User: A glutamate sits on a helical patch of a PadR-type transcription regulator from Actinomycetes, with a histidine and an arginine nearby. What would a nanobody need to bind there?

The target is: MPRRKVGNPLALAVLSCLCQRPMHPYEMSLTMREQHHDSAVKLNFGSLYAVVEALAKAGFIVPIGESRQGGRPQRTVYGITDAGRAELHDWLRELLSQPAKEYPLLSAGLTFMTALPPAEVLAHLQLRIGHLEEAVEQARAQLRTFRGQPGTAAVAEVFLVEDEYQLAIQEAELTFVRRLADRIADGSLPGVAEWAAFHTR

The starting nanobody is: DVQLQASGGGSVQAGGSLRLSCVASQNISDFLTMGWYRQVPGSQRERVALIASDVTDYAGSVEGRFTISRDNAKNSIYLQMNNLKPEDSAVYYCRAFGTTSYWGQGTQVTVSS

Structure prediction before any mutation:
Amino acid sequence: MPRRKVGNPLALAVLSCLCQRPMHPYEMSLTMREQHHDSAVKLNFGSLYAVVEALAKAGFIVPIGESRQGGRPQRTVYGITDAGRAELHDWLRELLSQPAKEYPLLSAGLTFMTALPPAEVLAHLQLRIGHLEEAVEQARAQLRTFRGQPGTAAVAEVFLVEDEYQLAIQEAELTFVRRLADRIADGSLPGVAEWAAFHTR
Amino acid sequence: DVQLQASGGGSVQAGGSLRLSCVASQNISDFLTMGWYRQVPGSQRERVALIASDVTDYAGSVEGRFTISRDNAKNSIYLQMNNLKPEDSAVYYCRAFGTTSYWGQGTQVTVSS
Repeated sequence: MPRRKVGNPLALAVLSCLCQRPMHPYEMSLTMREQHHDSAVKLNFGSLYAVVEALAKAGFIVPIGESRQGGRPQRTVYGITDAGRAELHDWLRELLSQPAKEYPLLSAGLTFMTALPPAEVLAHLQLRIGHLEEAVEQARAQLRTFRGQPGTAAVAEVFLVEDEYQLAIQEAELTFVRRLADRIADGSLPGVAEWAAFHTR
Repeated sequence: DVQLQASGGGSVQAGGSLRLSCVASQNISDFLTMGWYRQVPGSQRERVALIASDVTDYAGSVEGRFTISRDNAKNSIYLQMNNLKPEDSAVYYCRAFGTTSYWGQGTQVTVSS
């Protein structure tokens, strides 16, 4: 069984919105886009109403007002309950304290890379460096834009922590891939000669 | 100690073509990956095309219009640019990937509408 009654990460975003004020689902989606929640959580807005319904069934949110237009229920305003606030806080404590195993696709590529000859692996790693340099510079430029806003130094930094985290991850990957490429290219990676010989037939 | 000299820029009307050349002072067979980047004043250098061995990689904005090629005998890489658009106007730089990156001097491409 799932540990949480509503485990879809979109539920985290809904609870967070409703901590700010009561909203109907359309307002939730606008708030999530305005506050860039999709940079941290993969938002599937096609399931928003299903998640809202599940959260209401679980007792984490409740309807507190309704506006009907021709029998359309899309104007239901929801508020967060004490149980919903407790669930949000417990979920955040878990996310911040408990590392979860993640499976980046690059890890799979590196695990199985010797199925290709070293020269071919090197070529693709250098192509990847080109992409990563672009992504890192885009992330740096975006942070400079956010920090160039007037009167926001302390408040701006707390709202930029997730962006800083993503940049740090991208920079670390770039550094690692550059070093790996160099070690393949100059032969200093132990085992590269045996790896190459395996592919010469 | 590697020198890269880019050339072939110029002015052209939209829809036109240009061919950029980058000549290396050393044997380019020592570099597995080389490529072209471009920069508009006030913006970051952006990747245009890379060639790694026989594998090519293009920015989405130029795919289908630009072709990178490599001639080890002439110590050169080329960028054939077809169906040029005003947004292709920039200074174009060549790059060789090594233990450090080697960059050429830029060559200006200007596309008028």

Expert: All structures and binding changes here are computed, not measured. Numbering runs sequentially along each chain, without an antibody scheme. Every mutation is in the nanobody, and each variant is compared with the working design, the best so far. Initially that is the starting sequence, which has no reliable predicted placement on the target.

User: What do Leu32→Arg and Thr33→Tyr in CDR1 do, together with Ser53→Ala in CDR2?

Expert: The set is computed to be unfavorable. It adds a positive charge and an aromatic ring, but the nanobody still finds no dependable pose, so contacts cannot explain the result.

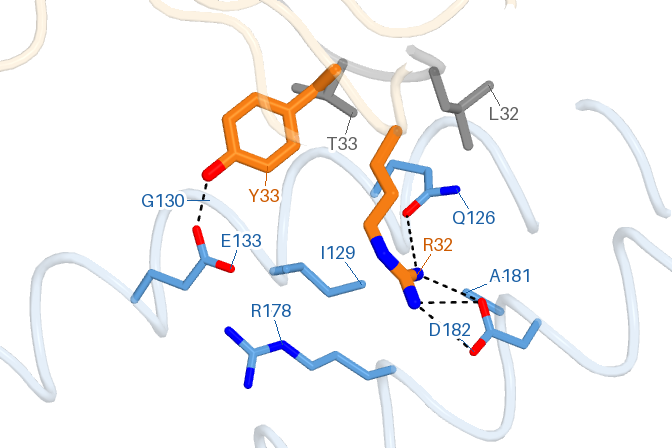
Leu32→Arg and Thr33→Tyr are overlaid near target Gln126, Glu133 and Asp182, with old side chains gray, new ones orange and target residues blue. In every panel, a dashed line is a polar contact in that particular model; a bond that most other predictions lack is treated as absent in the text.

User: And Thr33→Tyr alone?

Expert: That too is computed to be unfavorable. The larger side chain does not by itself settle the nanobody anywhere.

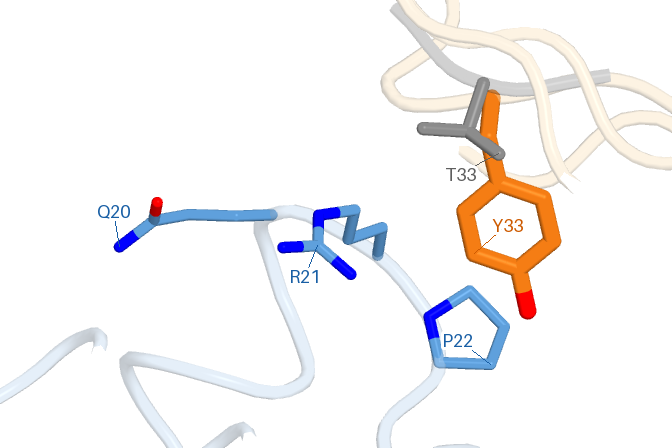
Thr33→Tyr is overlaid near target Gln20, Arg21 and Pro22.

User: How about Leu50→Thr, Val55→Thr and Asp57→Ser in CDR2?

Expert: Together they come out as unfavorable. Two hydrophobic side chains and an acid give way to small hydroxyl-bearing ones, and the placement stays uncertain.

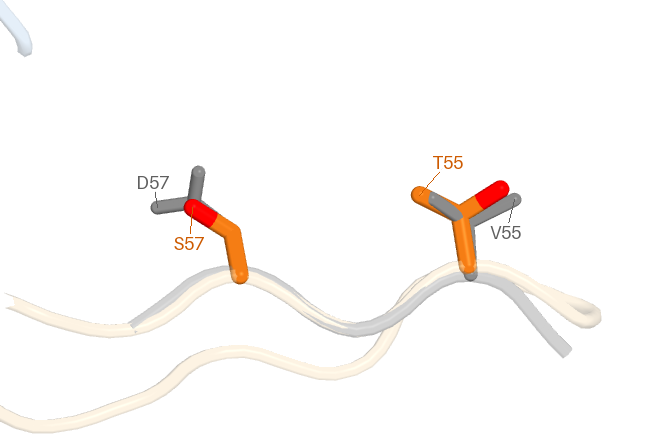
Val55→Thr and Asp57→Ser are overlaid, with no target residue close enough to draw.

User: What about Ala52→Met in CDR2, with Arg95→Asn and Phe97→Ile in CDR3?

Expert: The computed effect is unfavorable, again with no trustworthy interface to interpret. The starting sequence remains the working design.

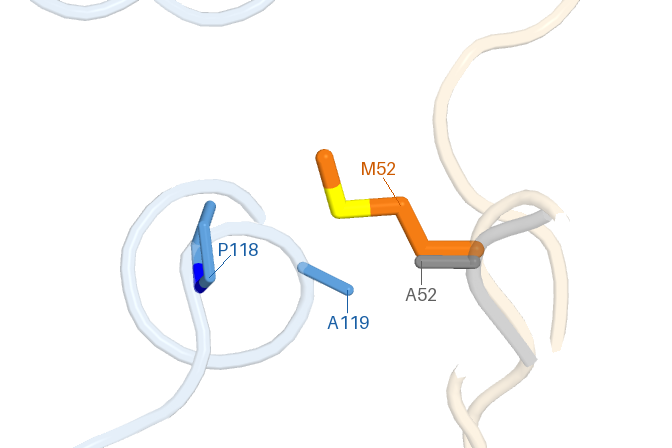
Ala52→Met is overlaid near target Pro118 and Ala119.

User: Suppose Leu32→Arg and Thr33→Tyr come with Phe97→Arg.

Expert: This variant is computed to be strongly favorable and becomes the working design. A defined pose appears. Arg32 forms a salt bridge with target Asp182, hydrogen-bonds to Gln126, and lies against Gln126, Ile129 and Arg178. Tyr33 rests on target Gly130, where the missing side chain leaves room for a ring, and hydrogen-bonds to Glu133. Arg97 packs against that glutamate and forms a salt bridge with it, despite the like charge of target Arg178 nearby.

The same CDR1 pair gave no pose alongside Ser53→Ala, so the three mutations may cooperate, but their separate shares are unknown.

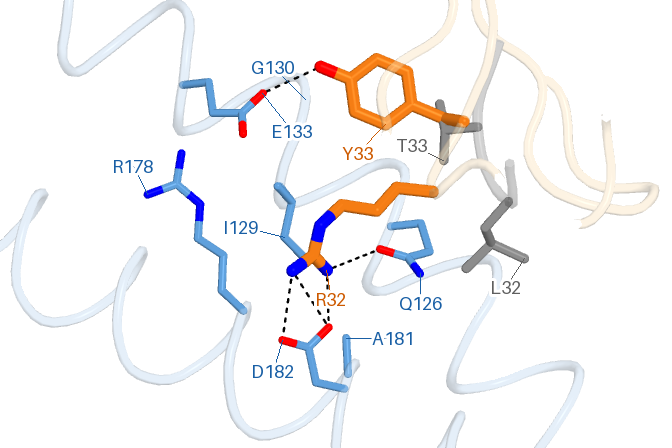
Leu32→Arg and Thr33→Tyr are overlaid near target Gln126, Gly130, Glu133 and Asp182.

User: From there, what do Tyr33→Ile, Asp57→Asn and Arg95→Ala do?

Expert: They are computed to be strongly unfavorable, and the pose dissolves. Tyr33 and Arg95 both had polar bonds to target Glu133, which isoleucine and alanine side chains cannot make, while Asp57 hydrogen-bonded to target His131. Any of these changes could be responsible.

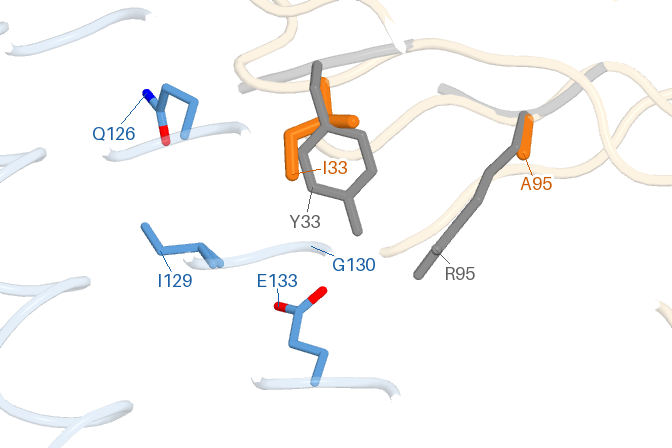
Tyr33→Ile and Arg95→Ala are overlaid near target Gly130 and Glu133.

User: And Ser53→Ala with Thr100→Glu in CDR3?

Expert: The pair is computed to be favorable, and both are carried forward. Position 53 only grazes target Ala123 before and after, and position 100 has no persistent contact either way. The contacts don't account for the gain or show which mutation supplies it.

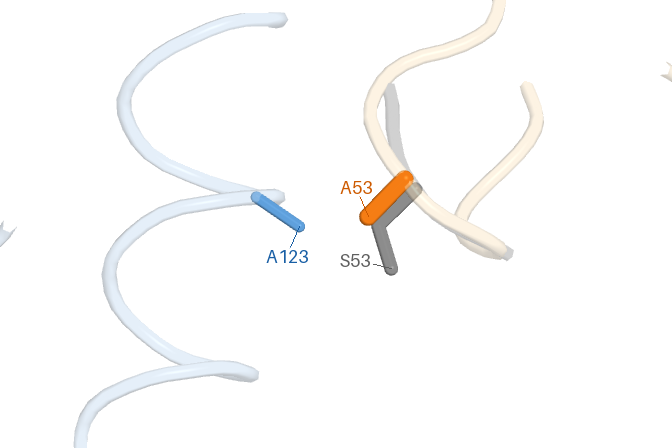
Ser53→Ala is shown beside target Ala123.

User: What happens with Val55→Thr, Arg95→Ile and Arg97→His?

Expert: The prediction is strongly unfavorable, with no reliable pose left. Val55 sat against target Ala123, His124 and Leu127. Arg97 had its salt bridge to Glu133, which Arg95 only brushes in this working design. Removing both positive charges near that acid is a plausible cause, though the more polar residue at 55 may contribute.

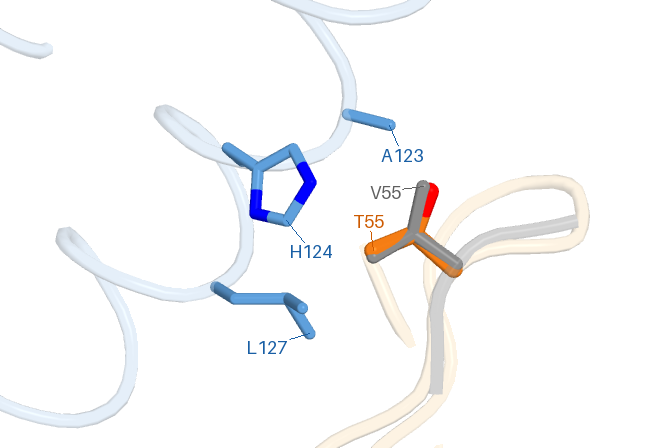
Val55→Thr is shown with target Ala123, His124 and Leu127.

User: What does Leu50→Met do alone?

Expert: It is computed to be favorable and joins the working design. Leucine packed against target Leu127, whereas methionine lies against His131, one helical turn along. Its unbranched, flexible chain probably fits that surface better.

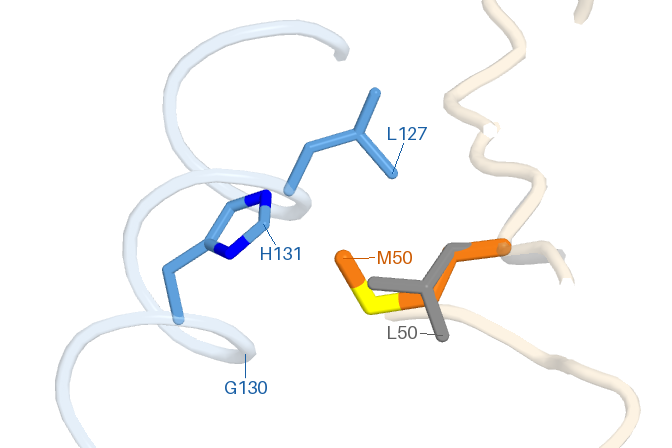
Leu50→Met is shown with target Leu127, Gly130 and His131.

User: And Arg32→Asn?

Expert: This mutation is computed to be unfavorable. Asparagine still touches target Gln126 but loses the hydrogen bond to it, the salt bridge to Asp182 and the packing against Ile129 and Arg178. It seems to lack both the reach and the charge. A new hydrogen bond from nanobody Tyr37 to target Glu134 does not make up the difference.

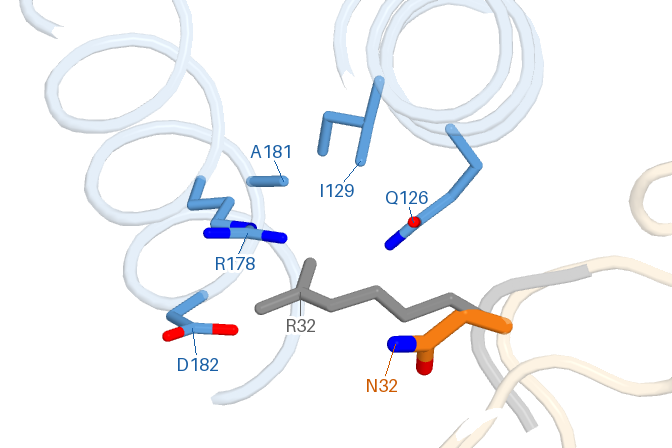
Arg32→Asn is shown with target Gln126, Ile129, Arg178 and Asp182.

User: What about a bulkier residue, Arg32→Trp?

Expert: Tryptophan is computed to be strongly unfavorable. It too keeps only the packing against target Gln126, so bulk is apparently no substitute for a long, charged chain. The contacts don't clearly explain why it fares worse than asparagine.

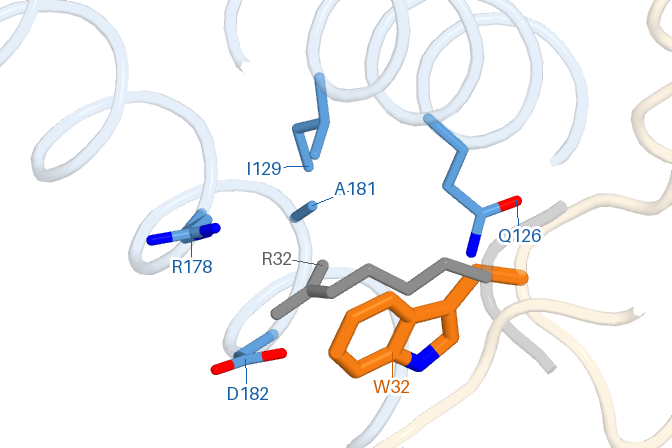
Arg32→Trp is shown with target Gln126, Ile129, Arg178 and Asp182.

User: How do Arg32→Lys, Arg97→Tyr and Gly98→Asp fare?

Expert: Their combined effect is computed to be strongly unfavorable. Lys32 keeps the salt bridge to target Asp182 and touches Gln126, but loses the hydrogen bond and the other packing. Tyr97 trades the salt bridge with Glu133 for hydrogen bonds to target Glu133 and Arg178. Position 98 has no lasting contact before or after, and nanobody Tyr37 again bonds to target Glu134. The new hydrogen bonds do not rescue the variant, and no single mutation can be blamed.

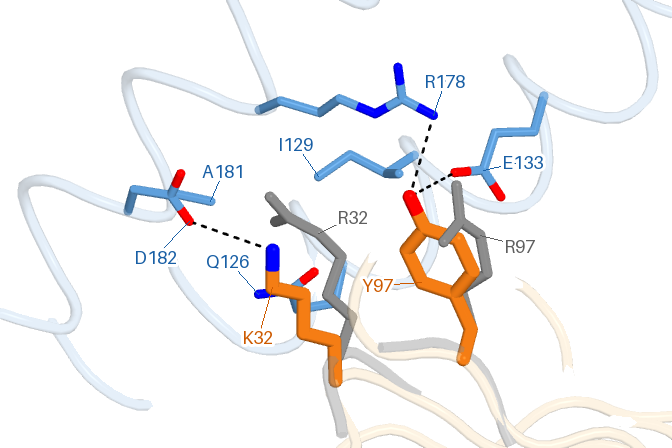
Arg32→Lys and Arg97→Tyr are shown with target Gln126, Glu133, Arg178 and Asp182.

User: What about Arg32→Leu with Thr56→Leu and Asp57→Gln?

Expert: Strongly unfavorable is the prediction, and the placement becomes unreliable. Leucine at 32 cannot pair with target Asp182, and the acid that bonded to His131 is gone. Thr56 only skimmed target Leu127, so it had little contact to lose.

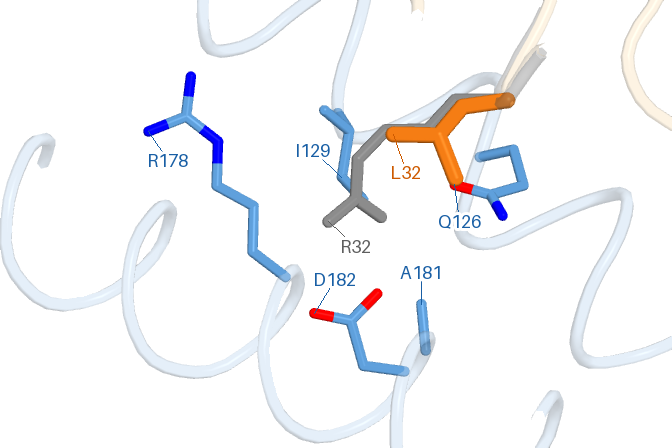
Arg32→Leu is overlaid near target Gln126, Ile129, Arg178 and Asp182.

User: And Tyr33→His alone?

Expert: It is computed to be strongly unfavorable, enough to lose the pose. Histidine is aromatic and can hydrogen-bond, but it is shorter, and probably cannot both cover target Gly130 and reach Glu133. Tyrosine was not sufficient in the starting sequence, yet this interface appears to depend on it.

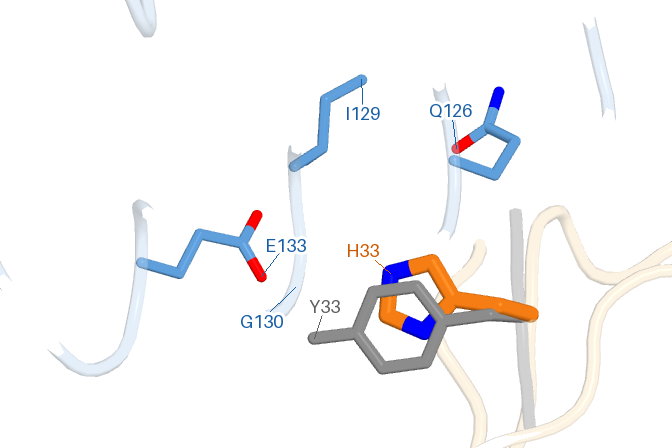
Tyr33→His is shown with target Gln126, Ile129, Gly130 and Glu133.

User: What if Arg32→Lys comes with Met50→Leu?

Expert: That pairing is computed to be strongly unfavorable. Lysine here only packs against target Gln126, with no salt bridge, and Leu50 leaves His131 for Leu127 and Gly130. Undoing the earlier methionine gain probably explains part of the loss. Both lysine variants hint that charge alone cannot replace arginine's broad guanidinium group, though neither isolates the swap.

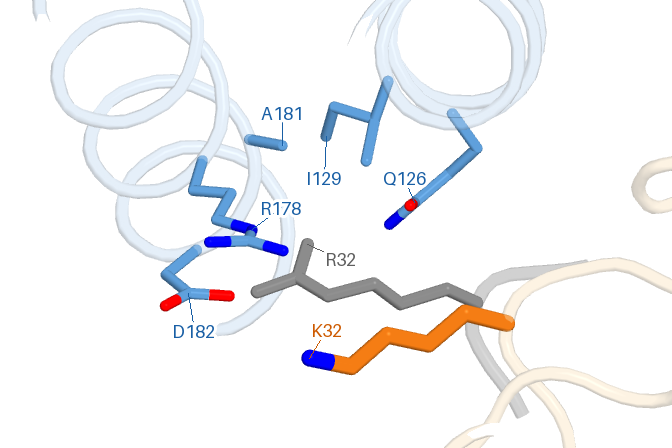
Arg32→Lys is shown with target Gln126, Ile129, Arg178 and Asp182.

User: How does Val55→Gln do?

Expert: It is computed to be about neutral, so the working design keeps valine. Glutamine still packs against target Ala123 and His124 and adds a hydrogen bond to His124, but leaves Leu127. Meanwhile nanobody Met50 gains packing against target Gly130, and Asp57 against Leu127 and His131. The gains and losses seem to cancel.

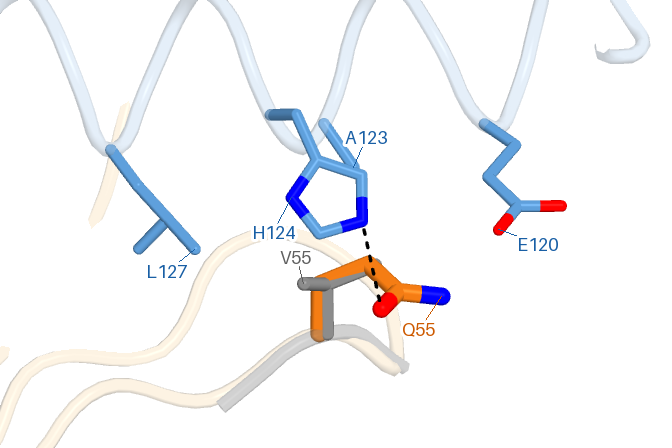
Val55→Gln is shown with target Glu120, Ala123, His124 and Leu127.

User: And Arg32→Tyr, Asp57→His and Arg95→Tyr?

Expert: The computation makes this strongly unfavorable, with no dependable pose. Rings replace three charged residues, removing Arg32's salt bridge to target Asp182, Arg95's to Glu133 and the acid that bonded to His131. Their individual costs cannot be separated.

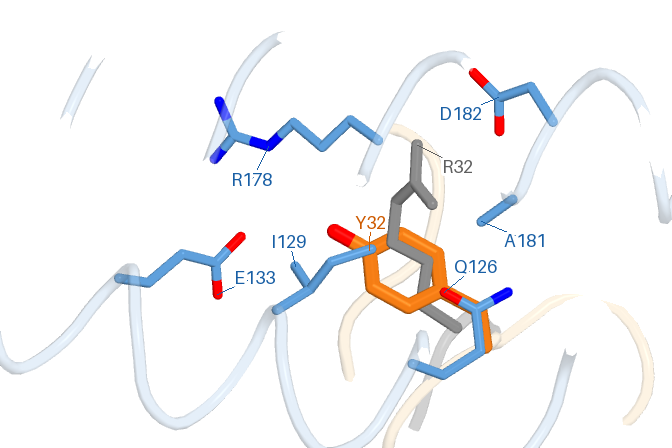
Arg32→Tyr is overlaid near target Gln126, Glu133, Arg178 and Asp182.

User: What do Arg32→Asp, Thr56→Met and Asp57→Trp give?

Expert: They are computed to be strongly unfavorable, although a pose survives. Asp32 touches only target Gln126, and its charge is the wrong sign for Asp182. Met56 grazes Leu127, as threonine did. Trp57 packs against target His131 in place of a hydrogen bond; nanobody Arg47 also gains packing there, while Met50 loses it. Both the reversed charge and this rearrangement may contribute.

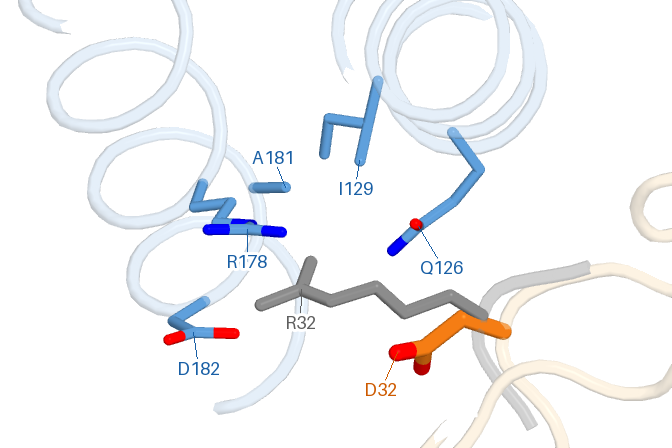
Arg32→Asp is shown with target Gln126, Ile129, Arg178 and Asp182.

User: Which design is best overall?

Expert: The one carrying Leu32→Arg, Thr33→Tyr, Leu50→Met, Ser53→Ala, Phe97→Arg and Thr100→Glu. It is predicted to bind far better than the start, though confidence in its modelled interface is only moderate.

Its sequence is: DVQLQASGGGSVQAGGSLRLSCVASQNISDFRYMGWYRQVPGSQRERVAMIAADVTDYAGSVEGRFTISRDNAKNSIYLQMNNLKPEDSAVYYCRARGTESYWGQGTQVTVSS

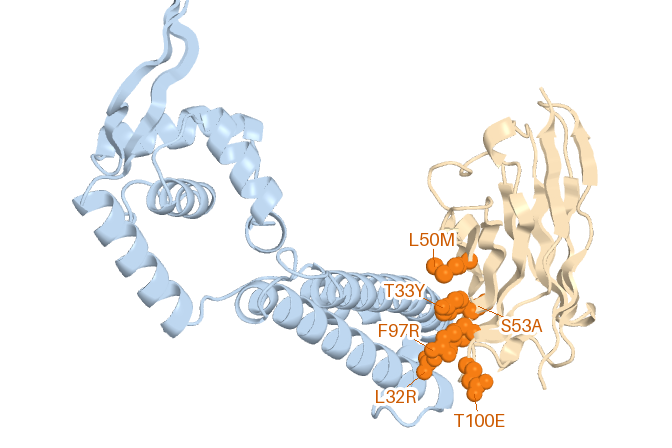
The whole complex has the target in pale blue, the nanobody in pale orange and the side chains that differ from the start as orange spheres.

User: So what does this target want from a binder?

Expert: The predictions favor arginines facing its acids, with close packing along the helix. On the nanobody, position 32 wants arginine, which spans target Gln126, Ile129 and Arg178 and pairs with Asp182. Position 33 wants tyrosine, covering Gly130 and bonding to Glu133. These two have the clearest support from single mutations. Arg95 and Arg97 also form salt bridges with Glu133, while framework Arg47 pairs with target Glu134 and hydrogen-bonds to His131.

In CDR2, methionine is favored over leucine at 50, lying against target His131, to which Asp57 also bonds. Ala52 fits against target Ala123, Gln126 and Leu127, and position 55 accepts valine or glutamine beside Ala123 and His124.

The predictions argue against short, bulky or acidic replacements at 32 and a shorter ring at 33. Replacing Asp57, Arg95 or Arg97 in the docked design also looks risky, though those changes only ever come alongside other mutations.